The starting design was an 89-residue minibinder that lay against alkaline shock protein 23 from Clostridiaceae, making contact through two helices.

Target: MDENINVTEEVGSVRIASDVITVIASIAATEIKGVASLGGKDFAEKFGVKSASKGVKVQVSEEDTTIDIHLVIEYGVKILDVASKVQQNVKKSVETMSGLSVSCVNVHVQGITMPKEDKAE

Starting design: SPLLKEYAKIFSALFSFMGEVMRANPGLSEEEKEERMKAYYRIYKRLAERLIEESGEDIKYKARLYRDKDGNLVLDFKLIKYKFRLRAN

This is the structural model for those sequences.
Amino acid sequence: MDENINVTEEVGSVRIASDVITVIASIAATEIKGVASLGGKDFAEKFGVKSASKGVKVQVSEEDTTIDIHLVIEYGVKILDVASKVQQNVKKSVETMSGLSVSCVNVHVQGITMPKEDKAE
Amino acid sequence: SPLLKEYAKIFSALFSFMGEVMRANPGLSEEEKEERMKAYYRIYKRLAERLIEESGEDIKYKARLYRDKDGNLVLDFKLIKYKFRLRAN
């Protein structure tokens, strides 16, 4: 029953599987210059590997959709600028592709990459 | 490869999702249809690029968004190992 396609919705309204929205949000977030990777609570502890949906959690209701995104930011970027661009691009992408209303995109900066030669000075 | 199987499921889910959303919203203006199809085109390309990067395999993709003779937007997407064709009406 998890194929995100359900015969119960036929009249102008779409029930959207959170898994697909998670993938859309993940891609939209990583498109933003300054985002190094997506992280998660168990990213460094359990897997340490890339996946299409890590670091993204989506909650969908009839009235709104809330998205939580965990990021690792590149060294030397303006964190708030990157976070704002992530919020905007994720909201726009999800709304455009799903037709859902996204009320909130929460961006959680989990860390910053270390440049290989950041101690040159 | 397990990573390629995971991505195949994701591409399939996106294809099904696009079909459901387009059917659920038949009254879109031409501008809204175009904006939506451009978003799908972009997401498909990025997803393919992520697969290539993560897998390290010699996989390539070809993606086109164009209007056919009847004016319908067509998203034509192909991975060079697997061929997928999507049609949005």

Binder helix 1 set I10, L14, F17 and V21 against a largely nonpolar patch that included target V20, V23, I24 and S98. Helix 2 covered target I27 and M97 and made salt bridges to target E31 and K92. All structures and binding effects described here came from computational prediction, not from experiment. Each variant was built on the template, meaning the best design up to that point, and mutations always refer to the binder.

Y40D replaced a helix 2 tyrosine that packed against target M97 and hydrogen-bonded to its backbone. With it in place, predicted binding was far weaker than for the template, and no reliable pose emerged. Aspartate is short and charged, so it probably could neither cover the methionine nor reach its backbone.

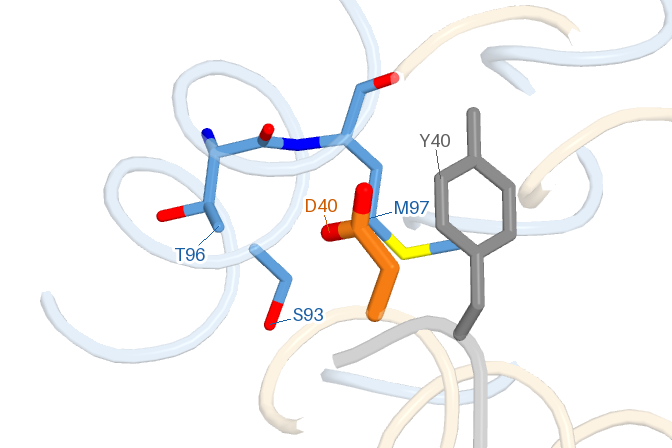
Y40D laid onto the template's pose near target S93, T96 and M97, with the old side chain gray, the new one orange and target residues blue. These views use one predicted model apiece and draw its polar contacts as dashes; some don't hold up in repeat predictions, and the text doesn't count them.

R36A/A39E/Y40F changed the helix 2 residues that hydrogen-bonded to the backbone of target T96 (R36), packed against target M97 (A39), or both packed and bonded at M97 (Y40). This variant was predicted to bind far less strongly than the template. It had no dependable pose. Lost hydrogen bonds or a charge beside the methionine could each have been responsible.

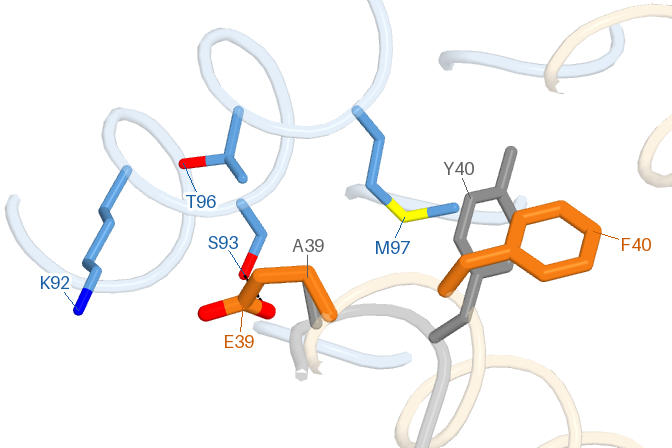
A39E and Y40F beside target K92, S93, T96 and M97.

R36Y changed only the arginine bonded to the target T96 backbone. The binder carrying it underperformed the template in the prediction. The pose shifted and the tyrosine packed against target M97, which apparently did not make up for the missing hydrogen bond.

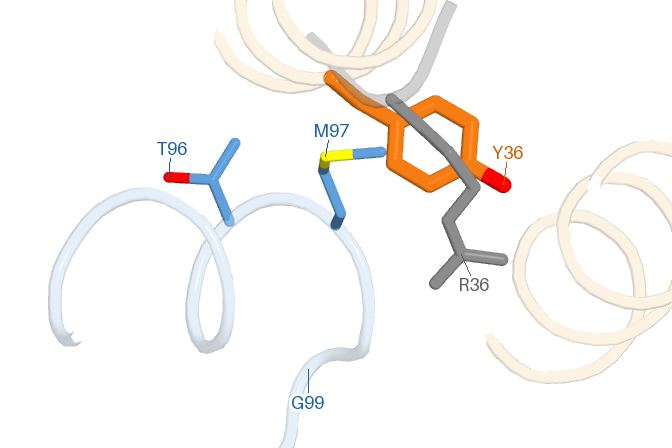
R36Y near target T96, M97 and G99.

E20S shortened a helix 1 glutamate that only grazed target V14. Afterwards, the modelled binder held on about as tightly as the template. The pose moved and the serine made no lasting contact, suggesting that the glutamate had contributed little. The mutation was not kept.

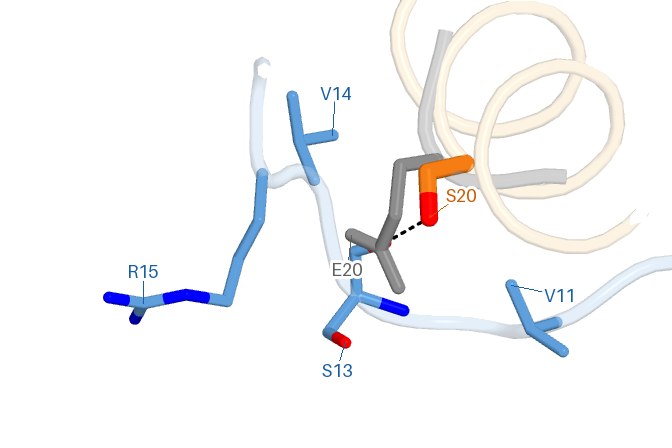
E20S near target V11, S13, V14 and R15, with the old binder laid onto the new pose.

A13E/L47M/E54S altered L47, which packed against target V23 and I27, along with A13 and E54, which brushed target V20 and S51 respectively. Computed binding was far weaker than for the template, with no convincing pose. A glutamate near the nonpolar patch or a poorer fit at binder position 47 might explain this, but neither was tested alone.

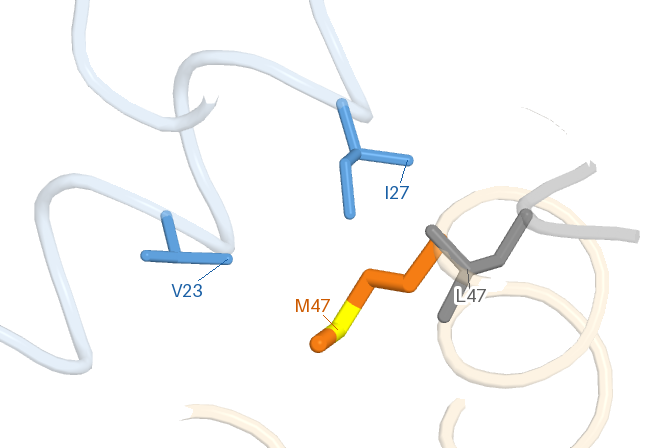
L47M beside target V23 and I27.

F15A removed a helix 1 aromatic ring that had no regular contact with the target. The variant was predicted to bind more strongly and became the template. The alanine made no steady contact either, so the contacts did not explain the gain. The pose shifted, and losing the ring may have let the helices settle differently.

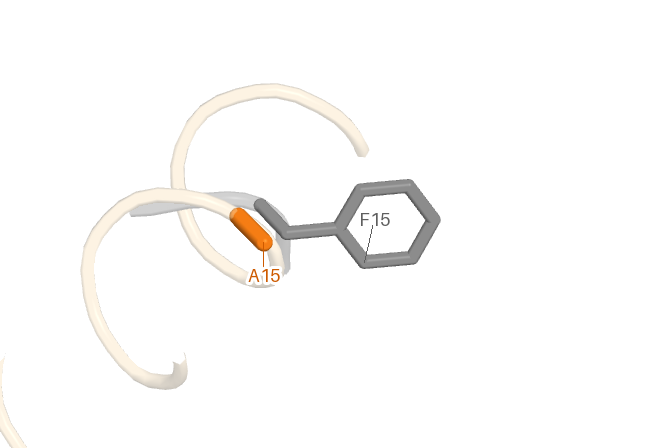
F15A, with no target residue close enough to be drawn.

R50Q replaced a helix 2 arginine that hydrogen-bonded to target S26, T30 and the backbone of A52. This binder fell short of the template in predicted binding. The glutamine only skimmed target T30, probably because it lacked the reach and the multiple hydrogen-bond donors of arginine.

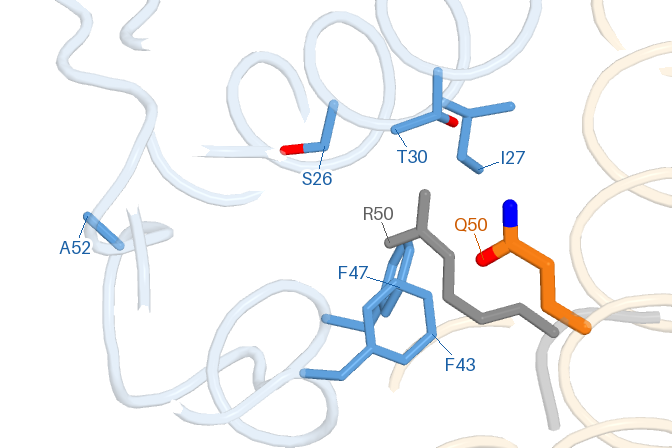
R50Q among target S26, I27, T30 and A52.

E6A/Y41E/R50Q combined that same mutation with changes at E6, which lightly touched target V49, and Y41, which had no steady contact. The binder was expected to hold on more loosely than the template. In a shifted pose, A6 brushed target G48 and V49, E41 remained uninvolved, and Q50 grazed target I27, S51 and A52. Losing the arginine's hydrogen bonds was again a plausible cause.

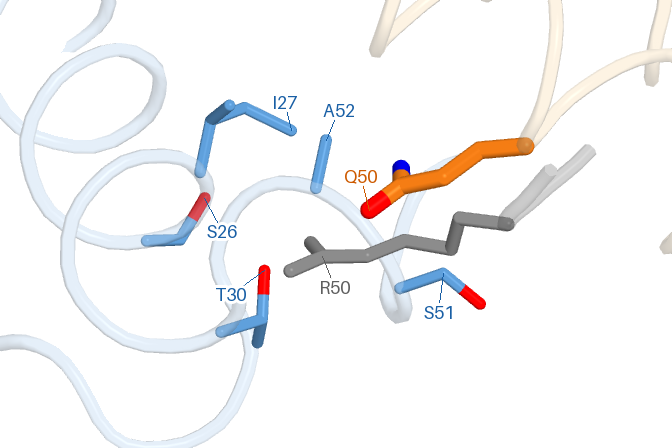
R50Q, in the combined variant, near target S26, I27, T30, S51 and A52.

V21N put an amide in place of the helix 1 valine that packed against target S98. Predicted binding was weaker than for the template, even though the asparagine still packed there and added a hydrogen bond to the S98 backbone. The new bond may not have repaid the cost of stripping water from the amide.

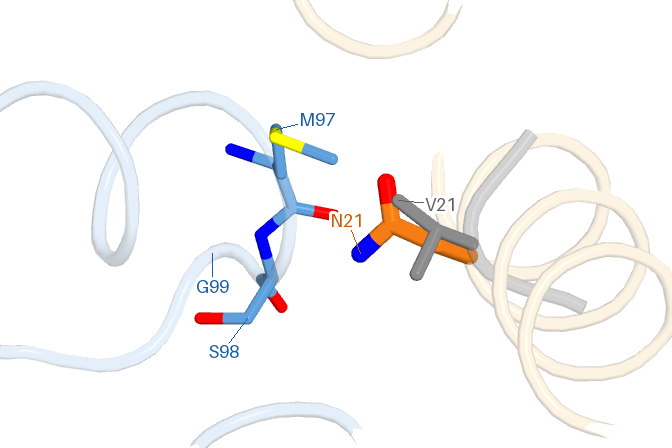
V21N beside target M97, S98 and G99.

E34L made a helix 2 position nonpolar where the glutamate had no consistent target contact. The variant was computed to bind about as strongly as the template and was not adopted. The pose shifted, but the leucine found no partner either, which likely left it little to offer.

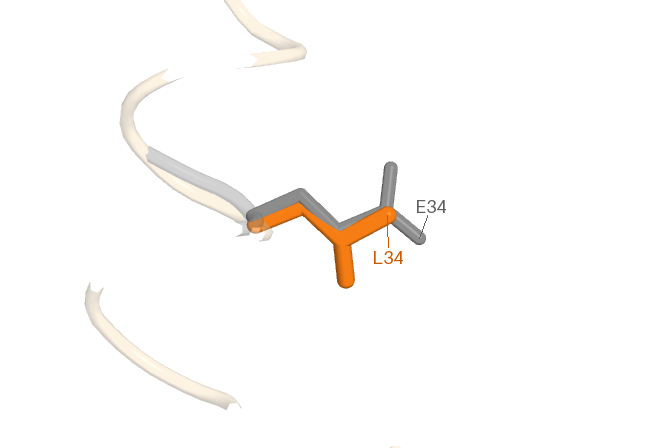
E34L, with the old binder laid onto the new pose and no target residue close enough to be drawn.

N25Q lengthened a residue in the loop between the helices that had made no stable contact. This binder was predicted to outbind the template and replaced it. The pose shifted, and the glutamine just reached target S98 and G99. The extra length may have helped, although such light contact was a thin explanation.

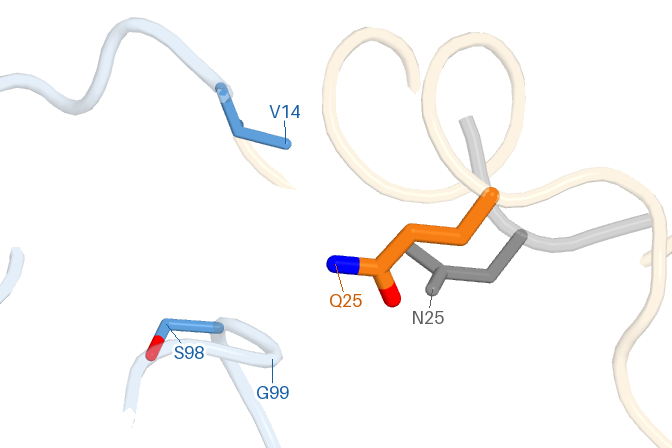
N25Q near target V14, S98 and G99.

E6A/G19E/I52E changed E6, by then grazing target K50, and two residues without steady contacts, G19 in helix 1 and I52 in helix 2. The modelled binder held on more tightly than the template, and all three mutations were carried forward. In the shifted pose, A6 brushed target F47, G48 and V49, while neither new glutamate engaged the target. Binder I10 gained packing with target V49, binder A13 with target F47, and binder R50 bonded to the target S26 backbone. A closer fit of helix 1 to this target loop may have driven the gain, but no single mutation could be credited.

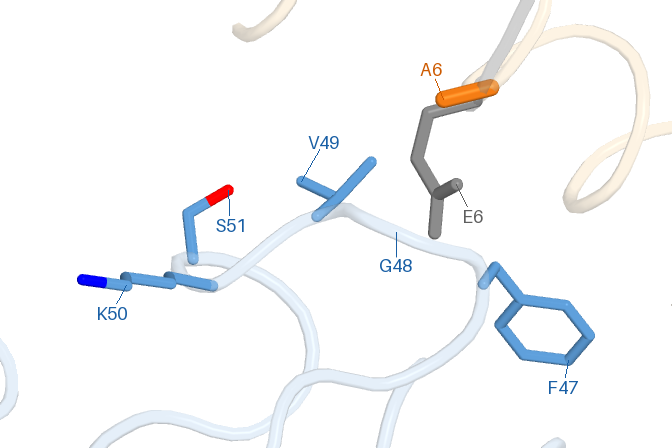
E6A beside target F47, G48, V49, K50 and S51.

A6D returned a negative charge to the position that skimmed target F47, G48 and V49. Predicted binding was about the same as for the template, which was retained. The aspartate still brushed target F47 and G48, while binder R50 lost its bond to the target S26 backbone. Neither that bond nor an uncharged residue at binder position 6 therefore seemed essential.

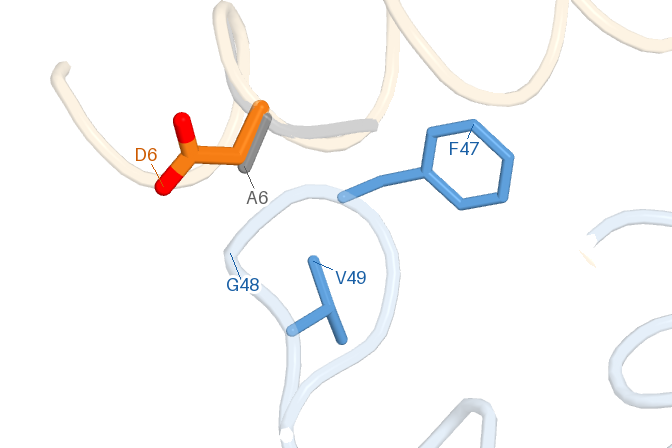
A6D beside target F47, G48 and V49.

I10L/L14H/L47V altered the nonpolar center, where I10 packed against target V23, F47 and V49, L14 against target V20 and I24, and L47 against target V23 and I27. The variant was predicted to bind far less strongly than the template and gave no trustworthy pose. A polar histidine among hydrocarbon side chains was one likely problem, though the reshaped packing at the other positions could also have mattered.

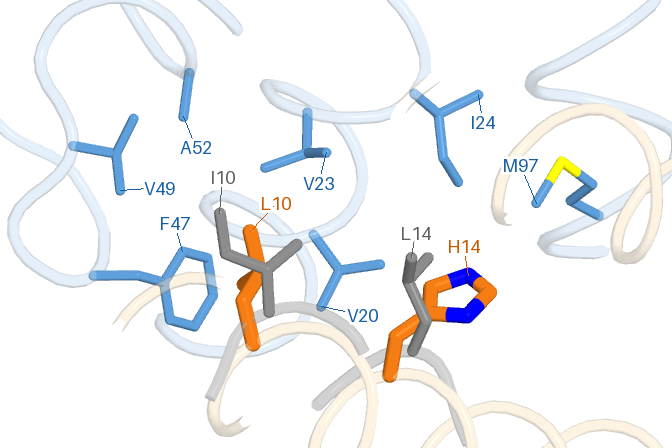
I10L and L14H laid onto the template's pose, near target V20, V23, I24, F47 and V49.

A13E/F17W/E35L replaced A13, which lay against target F47; F17, which packed against target A17, V20 and S98; and E35, which paired with target K92 and touched T96. The binder underperformed the template by a wide margin in the prediction. E13 and W17 kept their predecessors' partners, with W17 also reaching target I24, while L35 kept target T96 but lost the salt bridge. The pose shifted: binder Y7, L47 and R50 met target F43, but binder Y7 and I10 left target V49, and binder L14 left target I24. The bulkier side chains may have displaced helix 1, and the lost charge pair may have added to the cost.

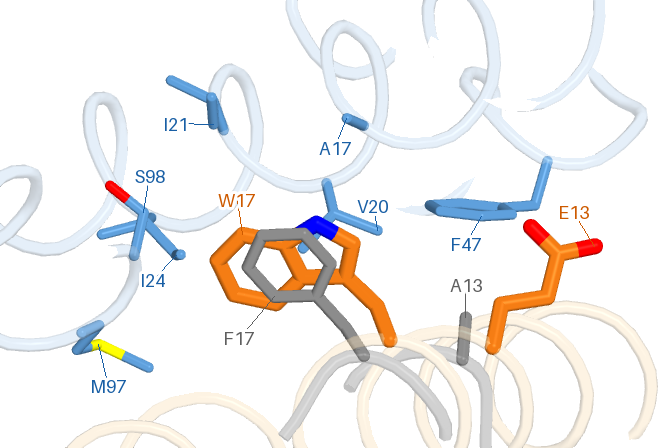
F17W and A13E near target A17, V20, I24, F47 and S98.

R42K/R46Q/R50Q replaced a row of helix 2 arginines. R42 and R46 formed salt bridges with target E31, R42 also bonded to target S93, and R50 bonded to target S26, T30 and S51. The binder was predicted to hold on far more loosely than the template, and no credible pose was found. The loss exceeded that from R50Q on an earlier template, suggesting that the arginines facing target E31 mattered too.

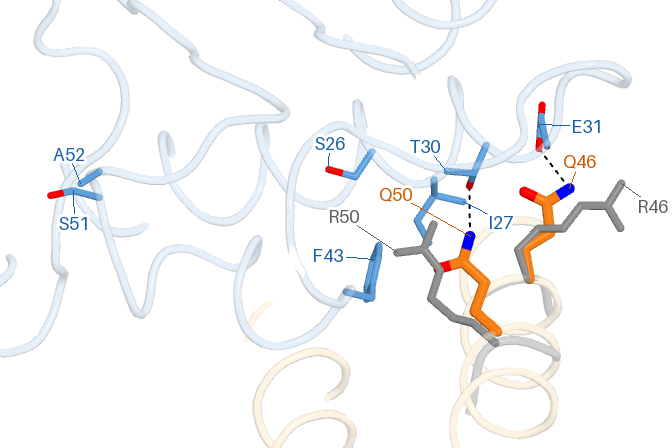
R50Q and R46Q near target S26, I27, T30, E31, S51 and A52.

V21T swapped the valine against target S98 for a polar residue of similar shape. Computed binding was about the same as for the template, so it was not kept. The threonine preserved the packing, binder Q25 gained a hydrogen bond to the target S98 backbone, and binder R36 gained contact with target M97. Taken with V21N, this suggested that a compact, beta-branched shape mattered more here than being strictly nonpolar.

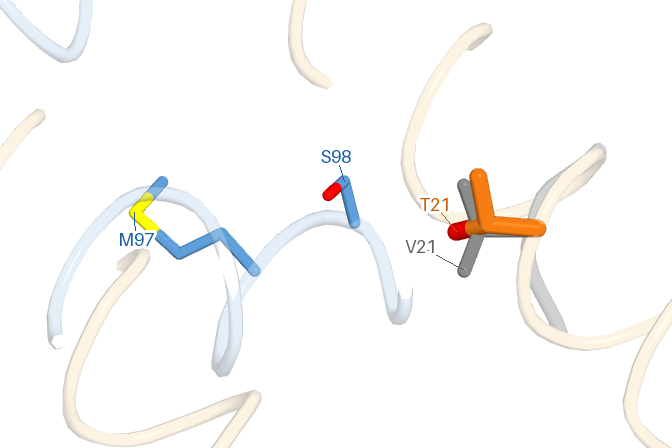
V21T beside target M97 and S98, with the old binder laid onto the new pose.

The best design overall carried E6A/F15A/G19E/N25Q/I52E. It had a confidently modelled interface and was predicted to bind far better than the starting design.

Final design: SPLLKAYAKIFSALASFMEEVMRAQPGLSEEEKEERMKAYYRIYKRLAERLEEESGEDIKYKARLYRDKDGNLVLDFKLIKYKFRLRAN

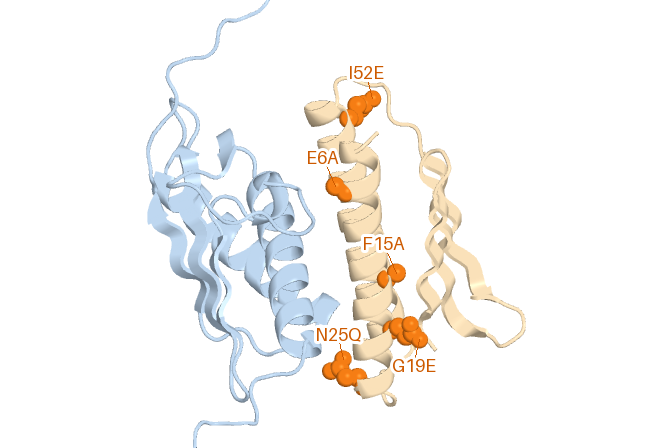
The whole final complex, with the target pale blue, the binder pale orange and the side chains that differ from the start as orange spheres.

For this target, the predictions favored keeping the original central contacts, and every gain came from mutations at or beyond the rim. The target's nonpolar surface, including V20, V23, I24, I27, F47, V49 and M97, was best served by binder I10, L14, F17, I43 and L47, with small alanines at 13 and 39, although none of these was tested alone. Binder position 21 suited valine or threonine. The polar contacts favored arginine at binder 36 and 50 and tyrosine at 40, each supported by a single mutation. Combined variants also pointed to arginines at binder 42 and 46 for target E31, and glutamate at 35 for target K92. The predictions argued against placing charged or polar groups on the nonpolar surface, shortening the arginines, or assuming that an added contact meant a better binder.